The target was acylphosphatase from Clostridium: MVRYYIIVDGRVQGVGFRFFCTMTARKYDLTGWVRNMENGMVEMEVQGDDSSITKYIKDIKKGNRFIRVDELYQKKIEILPNERTFTEKY

The starting antibody Fv, with heavy (HC) and light (LC) chains each numbered sequentially, was: VH: QVQLQESGPGLVKPSETLSLTCTVSGFYDPGHRKHWVRQAPGKGLEWLGVIRVFSGTFYNTPFTSRLTISVDTSKNQFSLKLSSVTAADTAVYYCARTKLTRFSHWGQGTLVTVSS VL: EIVLTQSPDFQSVTPKEKVTITCRASQSVPEFLHWYQQKPDQSPKLLIKHVSERQSGIPSRFSGSGSGTDFTLTINSLEAEDAATYYCQQFVGSTYTFGQGTKLEIK

Co-folded model of the target and the binder:
Amino acid sequence: MVRYYIIVDGRVQGVGFRFFCTMTARKYDLTGWVRNMENGMVEMEVQGDDSSITKYIKDIKKGNRFIRVDELYQKKIEILPNERTFTEKY
Amino acid sequence: QVQLQESGPGLVKPSETLSLTCTVSGFYDPGHRKHWVRQAPGKGLEWLGVIRVFSGTFYNTPFTSRLTISVDTSKNQFSLKLSSVTAADTAVYYCARTKLTRFSHWGQGTLVTVSS
Amino acid sequence: EIVLTQSPDFQSVTPKEKVTITCRASQSVPEFLHWYQQKPDQSPKLLIKHVSERQSGIPSRFSGSGSGTDFTLTINSLEAEDAATYYCQQFVGSTYTFGQGTKLEIK
């Protein structure tokens, strides 16, 4: 069980990226949140099994036809106990 | 290889508009964040603002009323206009590009003197 | 708004010495803290990214550390070519902030 803070830059706002992150997080049973930043980046926290987070990060970096991830930074942070959902924040 | 080059007048009269252009050679991605940073003689670096096509502009608070940053994608250029200049605006002006949160590429800088 | 305060403002140093430069943020901030070297009449050059990660091509004598509000740049066994001004830089809330700079001169 690990938790990461992640910032992503690229073509990641207005292209369905938060929804994509949410669905991908649920696919791997991850909890956390994702939010657009005012500067056009997207920030998130993701928590779950280490191998599942590795797969999650690989999938979001791959993006899709509309989403282009140019740069990603991740930092391990403390676990948040009793977190059960992955939500979009506004 | 990405390279940045500032160009524009080296002398500007008080109360007029300082205007500079940065030309980007090599790969130009409109999604890259493009910045202006200045350095008054003998002083430190001062961030002025940033432009990105998909998210617009952000200016450092003291400059919000005087500063305009714009982009011309057809020429691989972005520009700075600083209105109502005074001697306090005398500085070396750099154009720069960030990767995520850090400045990865800088122009050579151009000195602009505000003097009568 | 975050203020970054470097210490010292100026230091005269002897080659081969260990030099430590500090950067203090006015409040605890994310670890998007970076260090730049600026030689006379040159543009800044990135040295250390994300607190402690050396940029490609930077000599191993440069290292960074810290967390929270207190960060350091260390030069182990200073060389004459390291005479320069050093800046820390932080990213917070869509803005970029530089420390005031630390000038190193060789005795």

All structures and binding effects described here were computed rather than measured.

The first variant, HC D29R, replaced an aspartate that formed a salt bridge with target R68 near target D70. It was predicted to be neutral and was not kept. The arginine lay near target R68, perhaps trading one repulsion for another.

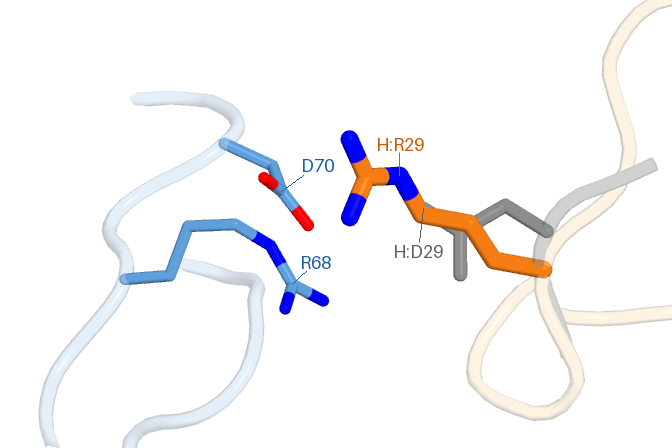
HC D29R with target R68 and D70 (old side chain gray, new orange, target blue). Each close-up shows one of several predicted models, with close polar atoms joined by dashes; some don't hold up in repeat predictions, and the text doesn't count them.

HC G31R added a side chain where glycine had made no steady contact. It came out ahead in the prediction and became the working design. HC R31 and HC R52 both gained salt bridges to target D70, which probably outweighed their proximity to target R68 and the loss of the HC D29 bridge.

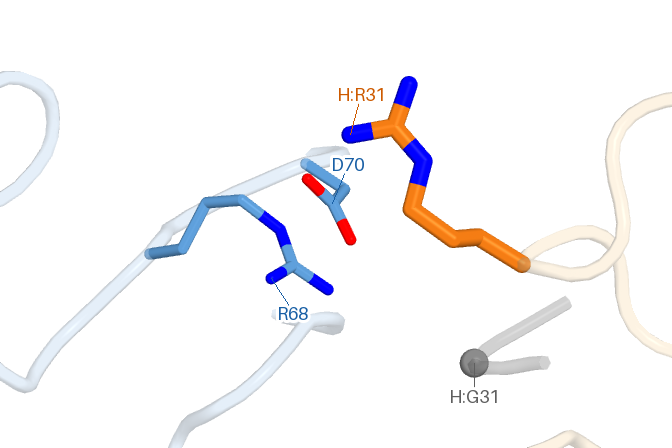
HC G31R with target R68 and D70.

LC P30H/F32L changed a proline without steady contacts and a phenylalanine lying against target Y5, I7 and Y73. The pair was predicted to be beneficial and was carried forward. Histidine took over target Y5 while leucine kept Y73, suggesting that two side chains fitted this largely aromatic patch better than one.

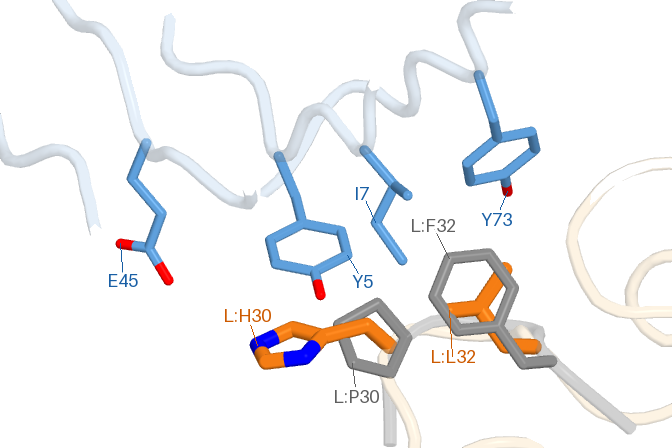
LC P30H/F32L with target Y5, I7, E45 and Y73.

In LC E31D/S94A, the glutamate had paired with target K75, and the serine had hydrogen-bonded to the backbone of target E38 and N39. The prediction was neutral, and neither was retained. Aspartate kept the salt bridge and added a hydrogen bond to target Y73, possibly offsetting the bonds alanine could not make.

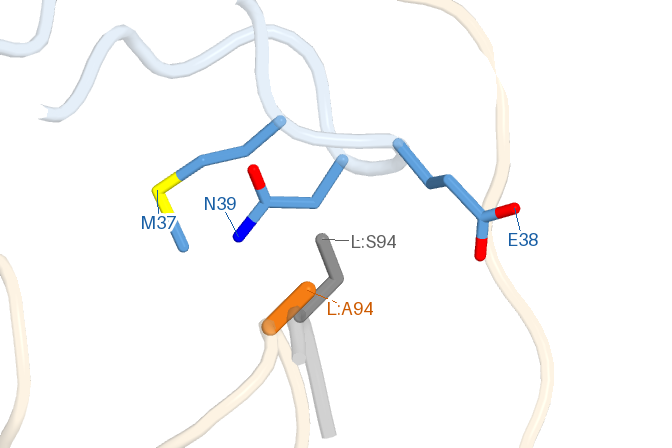
LC S94A with target M37, E38 and N39.

LC H30F replaced the histidine resting on target Y5. It was predicted to be strongly deleterious. Phenylalanine touched the same tyrosine, so the contacts did not explain the loss, although histidine's polarity or smaller size may have mattered.

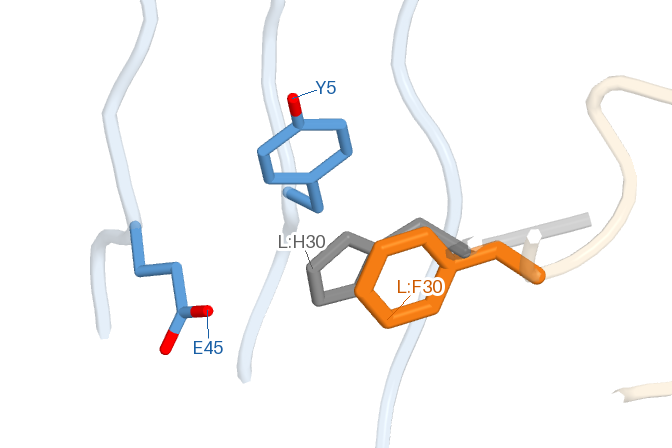
LC H30F with target Y5 and E45.

HC S55D/LC S94G altered a serine that grazed target N39 and the serine bonded to the target's E38–N39 backbone. The variant fell behind in the prediction. Glycine made only a backbone hydrogen bond to target N39, while aspartate approached target D9, a plausible source of repulsion.

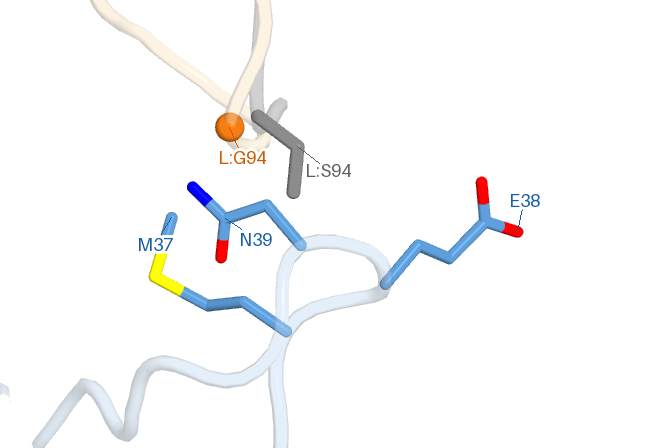
LC S94G with target M37, E38 and N39.

HC R33H removed an arginine that paired with target D9, bonded to the target N39 backbone and touched target M41. The predicted effect was deleterious. Histidine offered target D9 a hydrogen bond instead of a salt bridge, and HC R52 lost its bridge to target D70, so weaker charge pairing may have contributed.

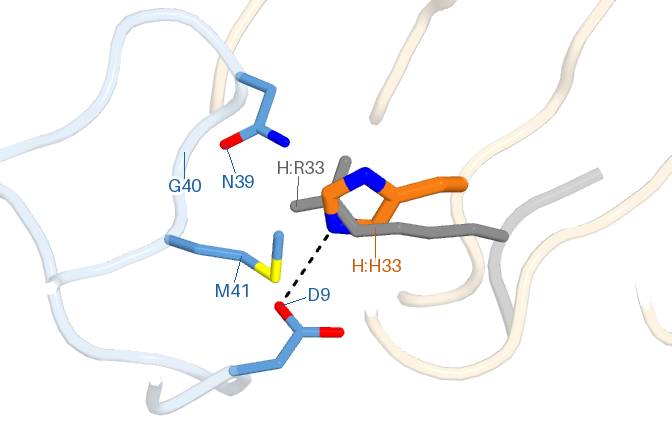
HC R33H with target D9, N39 and M41.

HC R33S/LC E31G removed the side chains paired with target D9 and K75. It came out level in the prediction and was not adopted. Both new residues made little contact, but HC R52 left target D70 and reached target N39 and M41. The small serine may have made room for this compensation.

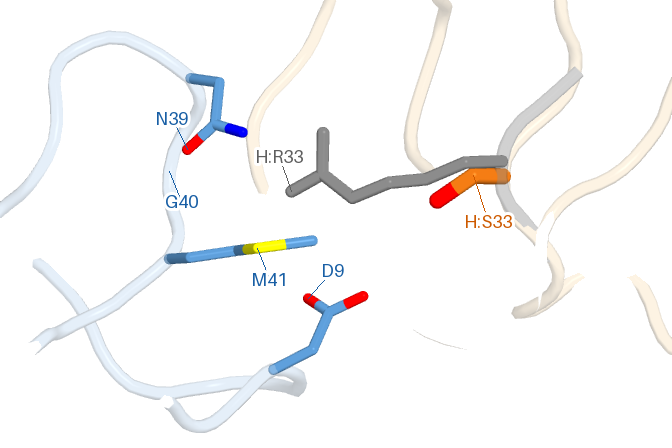
HC R33S with target D9, N39 and M41.

HC R31W/R52L replaced both arginines bridging to target D70, the second of which also paired with target D9. This was predicted to be deleterious. Tryptophan lay against target R11 and leucine against target N39, contacts that apparently could not make up for the lost salt bridges.

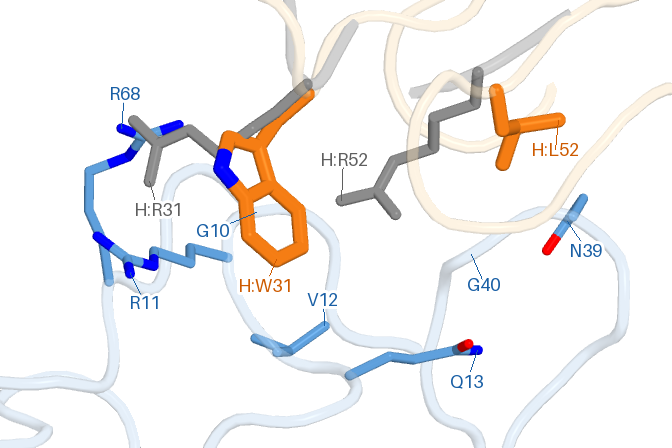
HC R31W/R52L with target R11, N39 and R68, the old binder overlaid on the new pose.

HC K99F/LC L32F changed a lysine that brushed target E71 and the leucine on target Y73. The prediction placed it behind the working design. HC F99 met target E71 and LC F32 regained target Y5 and I7, but HC F58 lost target E38 and N39. The added bulk may have shifted the binder away from that loop.

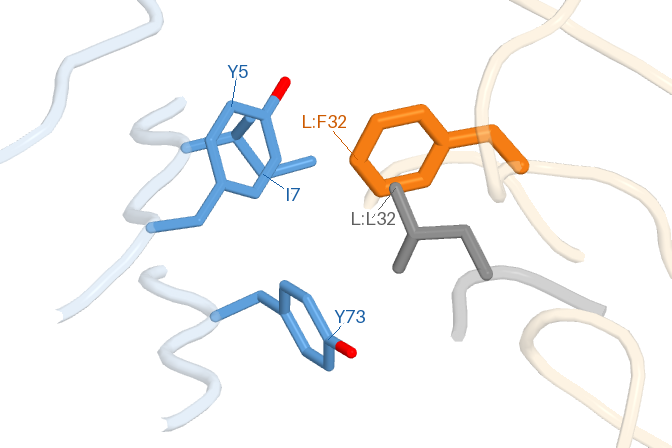
LC L32F with target Y5, I7 and Y73.

HC F58Y/LC S94A altered two residues contacting target E38 and N39. Predicted to be neutral, it was not kept. Tyrosine hydrogen-bonded to target E38 and alanine touched target M37 and N39, plausibly balancing the loss of the serine's bonds.

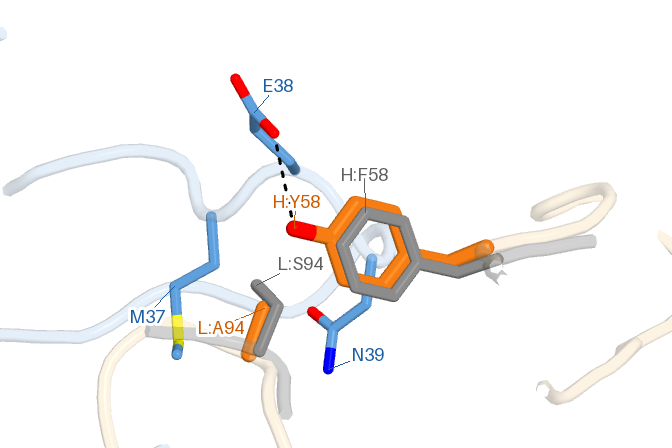
HC F58Y/LC S94A with target M37, E38 and N39.

HC R31E/LC F91L reversed a charge paired with target D70 and removed a ring seated on target I7, M37 and M41. It came out behind in the prediction. Glutamate bridged to target R11 and R68 but lay near D70, and leucine made only glancing contact. Either repulsion or lost hydrophobic packing could have been responsible.

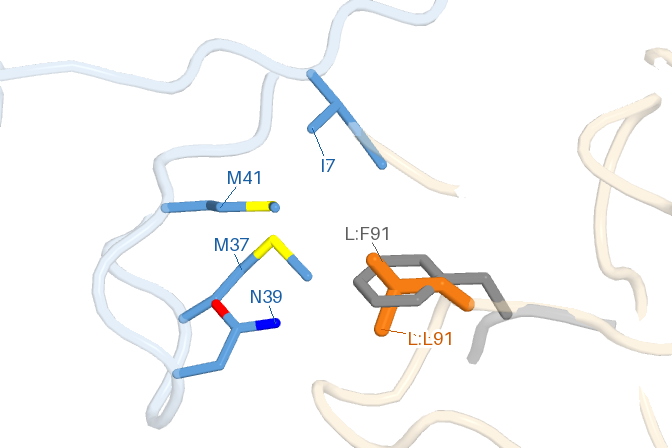
LC F91L with target I7, M37, N39 and M41.

LC F91L/S94E replaced the same ring and the serine bonded to the target's E38–N39 backbone. The combination was predicted to be deleterious. Glutamate kept bonds to that loop and paired with target R35, though close to target E43. Leucine again scarcely reached the target methionines, pointing to lost packing as a shared cost.

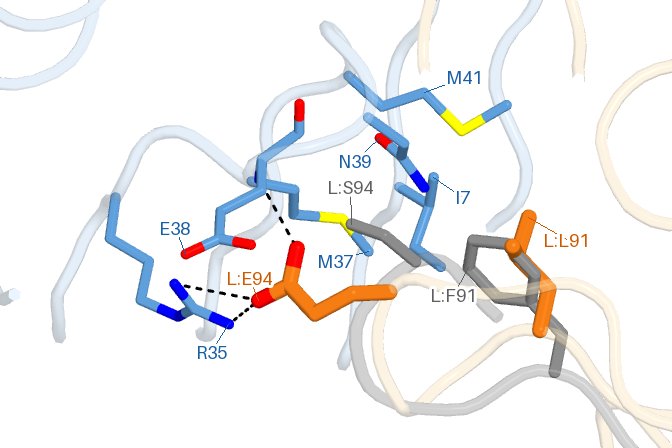
LC F91L/S94E with target I7, R35, M37, E38 and M41.

LC L32N/S94M exchanged the leucine on target Y73 and the serine at target E38 and N39. It fell far behind in the prediction. The complex could not be modelled reliably, leaving the new contacts and the cause unknown.

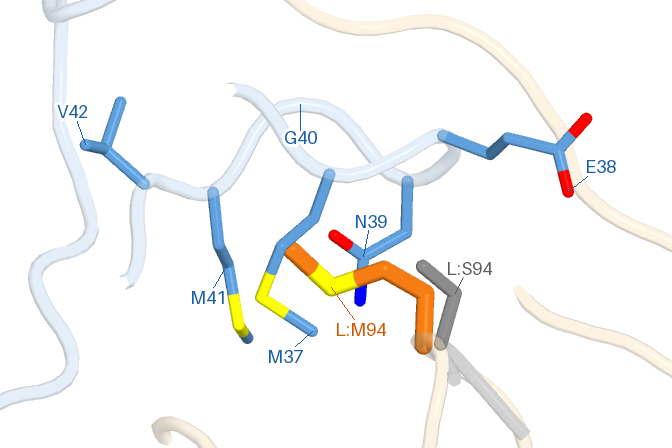
LC S94M overlaid on the earlier pose, with target M37 through V42.

HC R33L/LC H50W replaced the arginine paired with target D9 and a histidine against target Y73. The predicted result was deleterious. Tryptophan kept target Y73 and leucine kept target N39 and M41, but the salt bridge disappeared, as did that between HC R52 and target D70. Unlike serine, leucine may have left HC R52 no room to compensate.

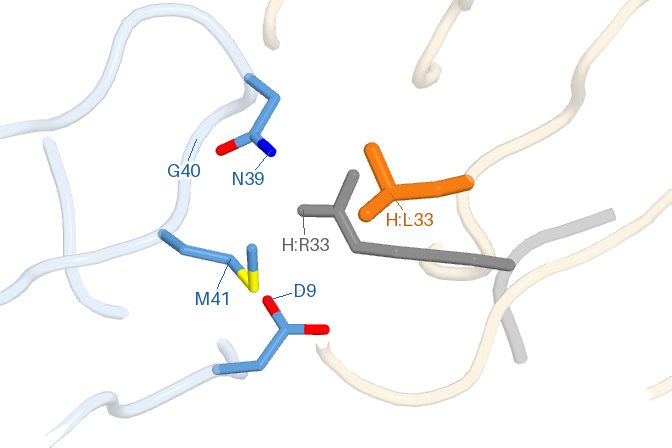
HC R33L with target D9, N39 and M41.

HC P30D/LC E31D changed a proline with no lasting contact and the glutamate paired with target K75. It was predicted to be beneficial, and both substitutions entered the working design. LC D31 kept the salt bridge and added packing and a hydrogen bond to target Y73, while HC D30 made no steady contact. The shorter acid may have fitted better, but it had been neutral alongside LC S94A, so the credit remained uncertain.

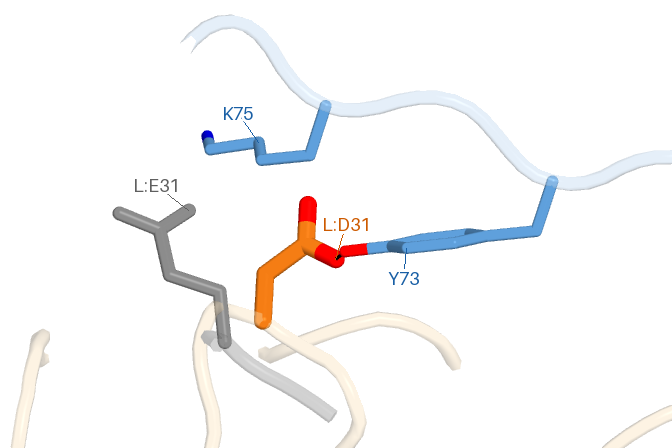
LC E31D with target Y73 and K75.

HC F58Y/LC F91Y added hydroxyls to two rings, the first on target E38 and N39, the second on target I7, M37 and M41. The variant came out behind in the prediction. HC Y58 lost steady contact, and LC Y91 hydrogen-bonded to target N39 while leaving I7 and M37, probably a poor exchange for hydrophobic packing.

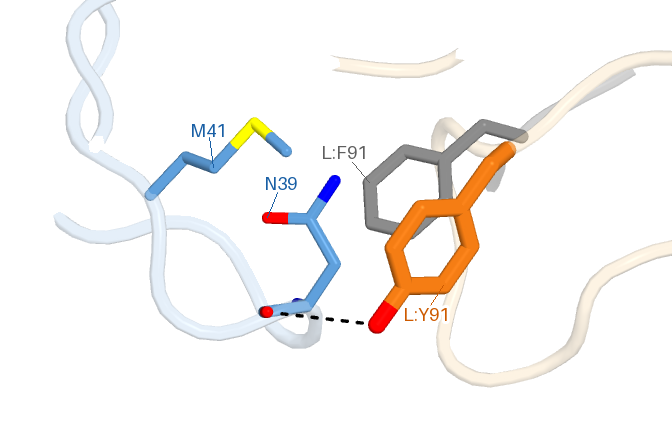
LC F91Y with target N39 and M41, the old binder overlaid on the new pose.

LC F91Y/G93N altered the same LC ring and a glycine that skimmed target M37. The effect was predicted to be strongly deleterious. Tyrosine again favored target N39, asparagine hardly engaged, and LC S94 lost its bond to the target N39 backbone. Replacing glycine may also have strained the binder's loop.

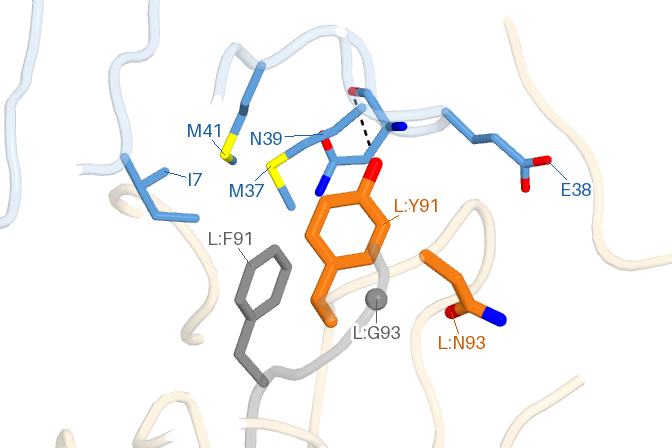
LC F91Y/G93N with target I7, M37, E38, N39 and M41.

The best design carried HC P30D/G31R and LC P30H/E31D/F32L, and came out far ahead of the start in the prediction, with a confidently modelled interface: VH: QVQLQESGPGLVKPSETLSLTCTVSGFYDDRHRKHWVRQAPGKGLEWLGVIRVFSGTFYNTPFTSRLTISVDTSKNQFSLKLSSVTAADTAVYYCARTKLTRFSHWGQGTLVTVSS VL: EIVLTQSPDFQSVTPKEKVTITCRASQSVHDLLHWYQQKPDQSPKLLIKHVSERQSGIPSRFSGSGSGTDFTLTINSLEAEDAATYYCQQFVGSTYTFGQGTKLEIK

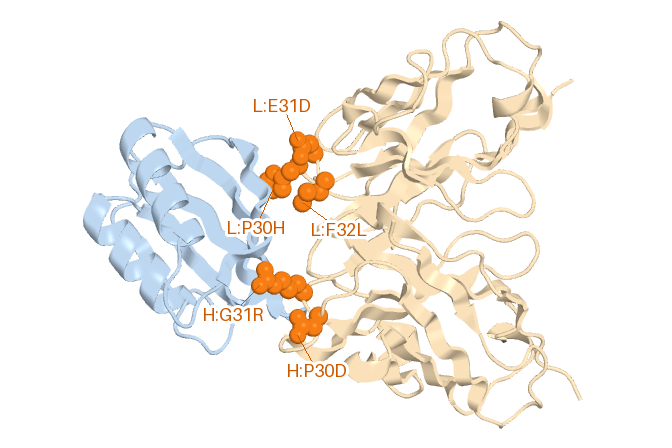
The final complex, with the target pale blue, the binder pale orange and substituted side chains as orange spheres.

Overall, the predictions favored arginines at HC 31, 33 and 52, facing target D9 and D70, although serine at HC 33 was tolerated alongside LC E31G. Hydrophobic contact came from LC F91 on target I7, M37 and M41, and from the unvaried HC L100 on target M41 and E71–Y73. Around target Y5, Y73 and K75, the preferred set was histidine at LC 30 and 50, a short acid at LC 31 and leucine at LC 32. The target's E38–N39 loop suited an aromatic ring at HC 58 and serine or alanine at LC 94.

The predictions argued against phenylalanine at LC 30, histidine at HC 33 and removing both arginines at target D70. Leucine or tyrosine at LC 91, leucine at HC 33 and an acid at HC 55 also appeared best avoided, though each was tested only in combination.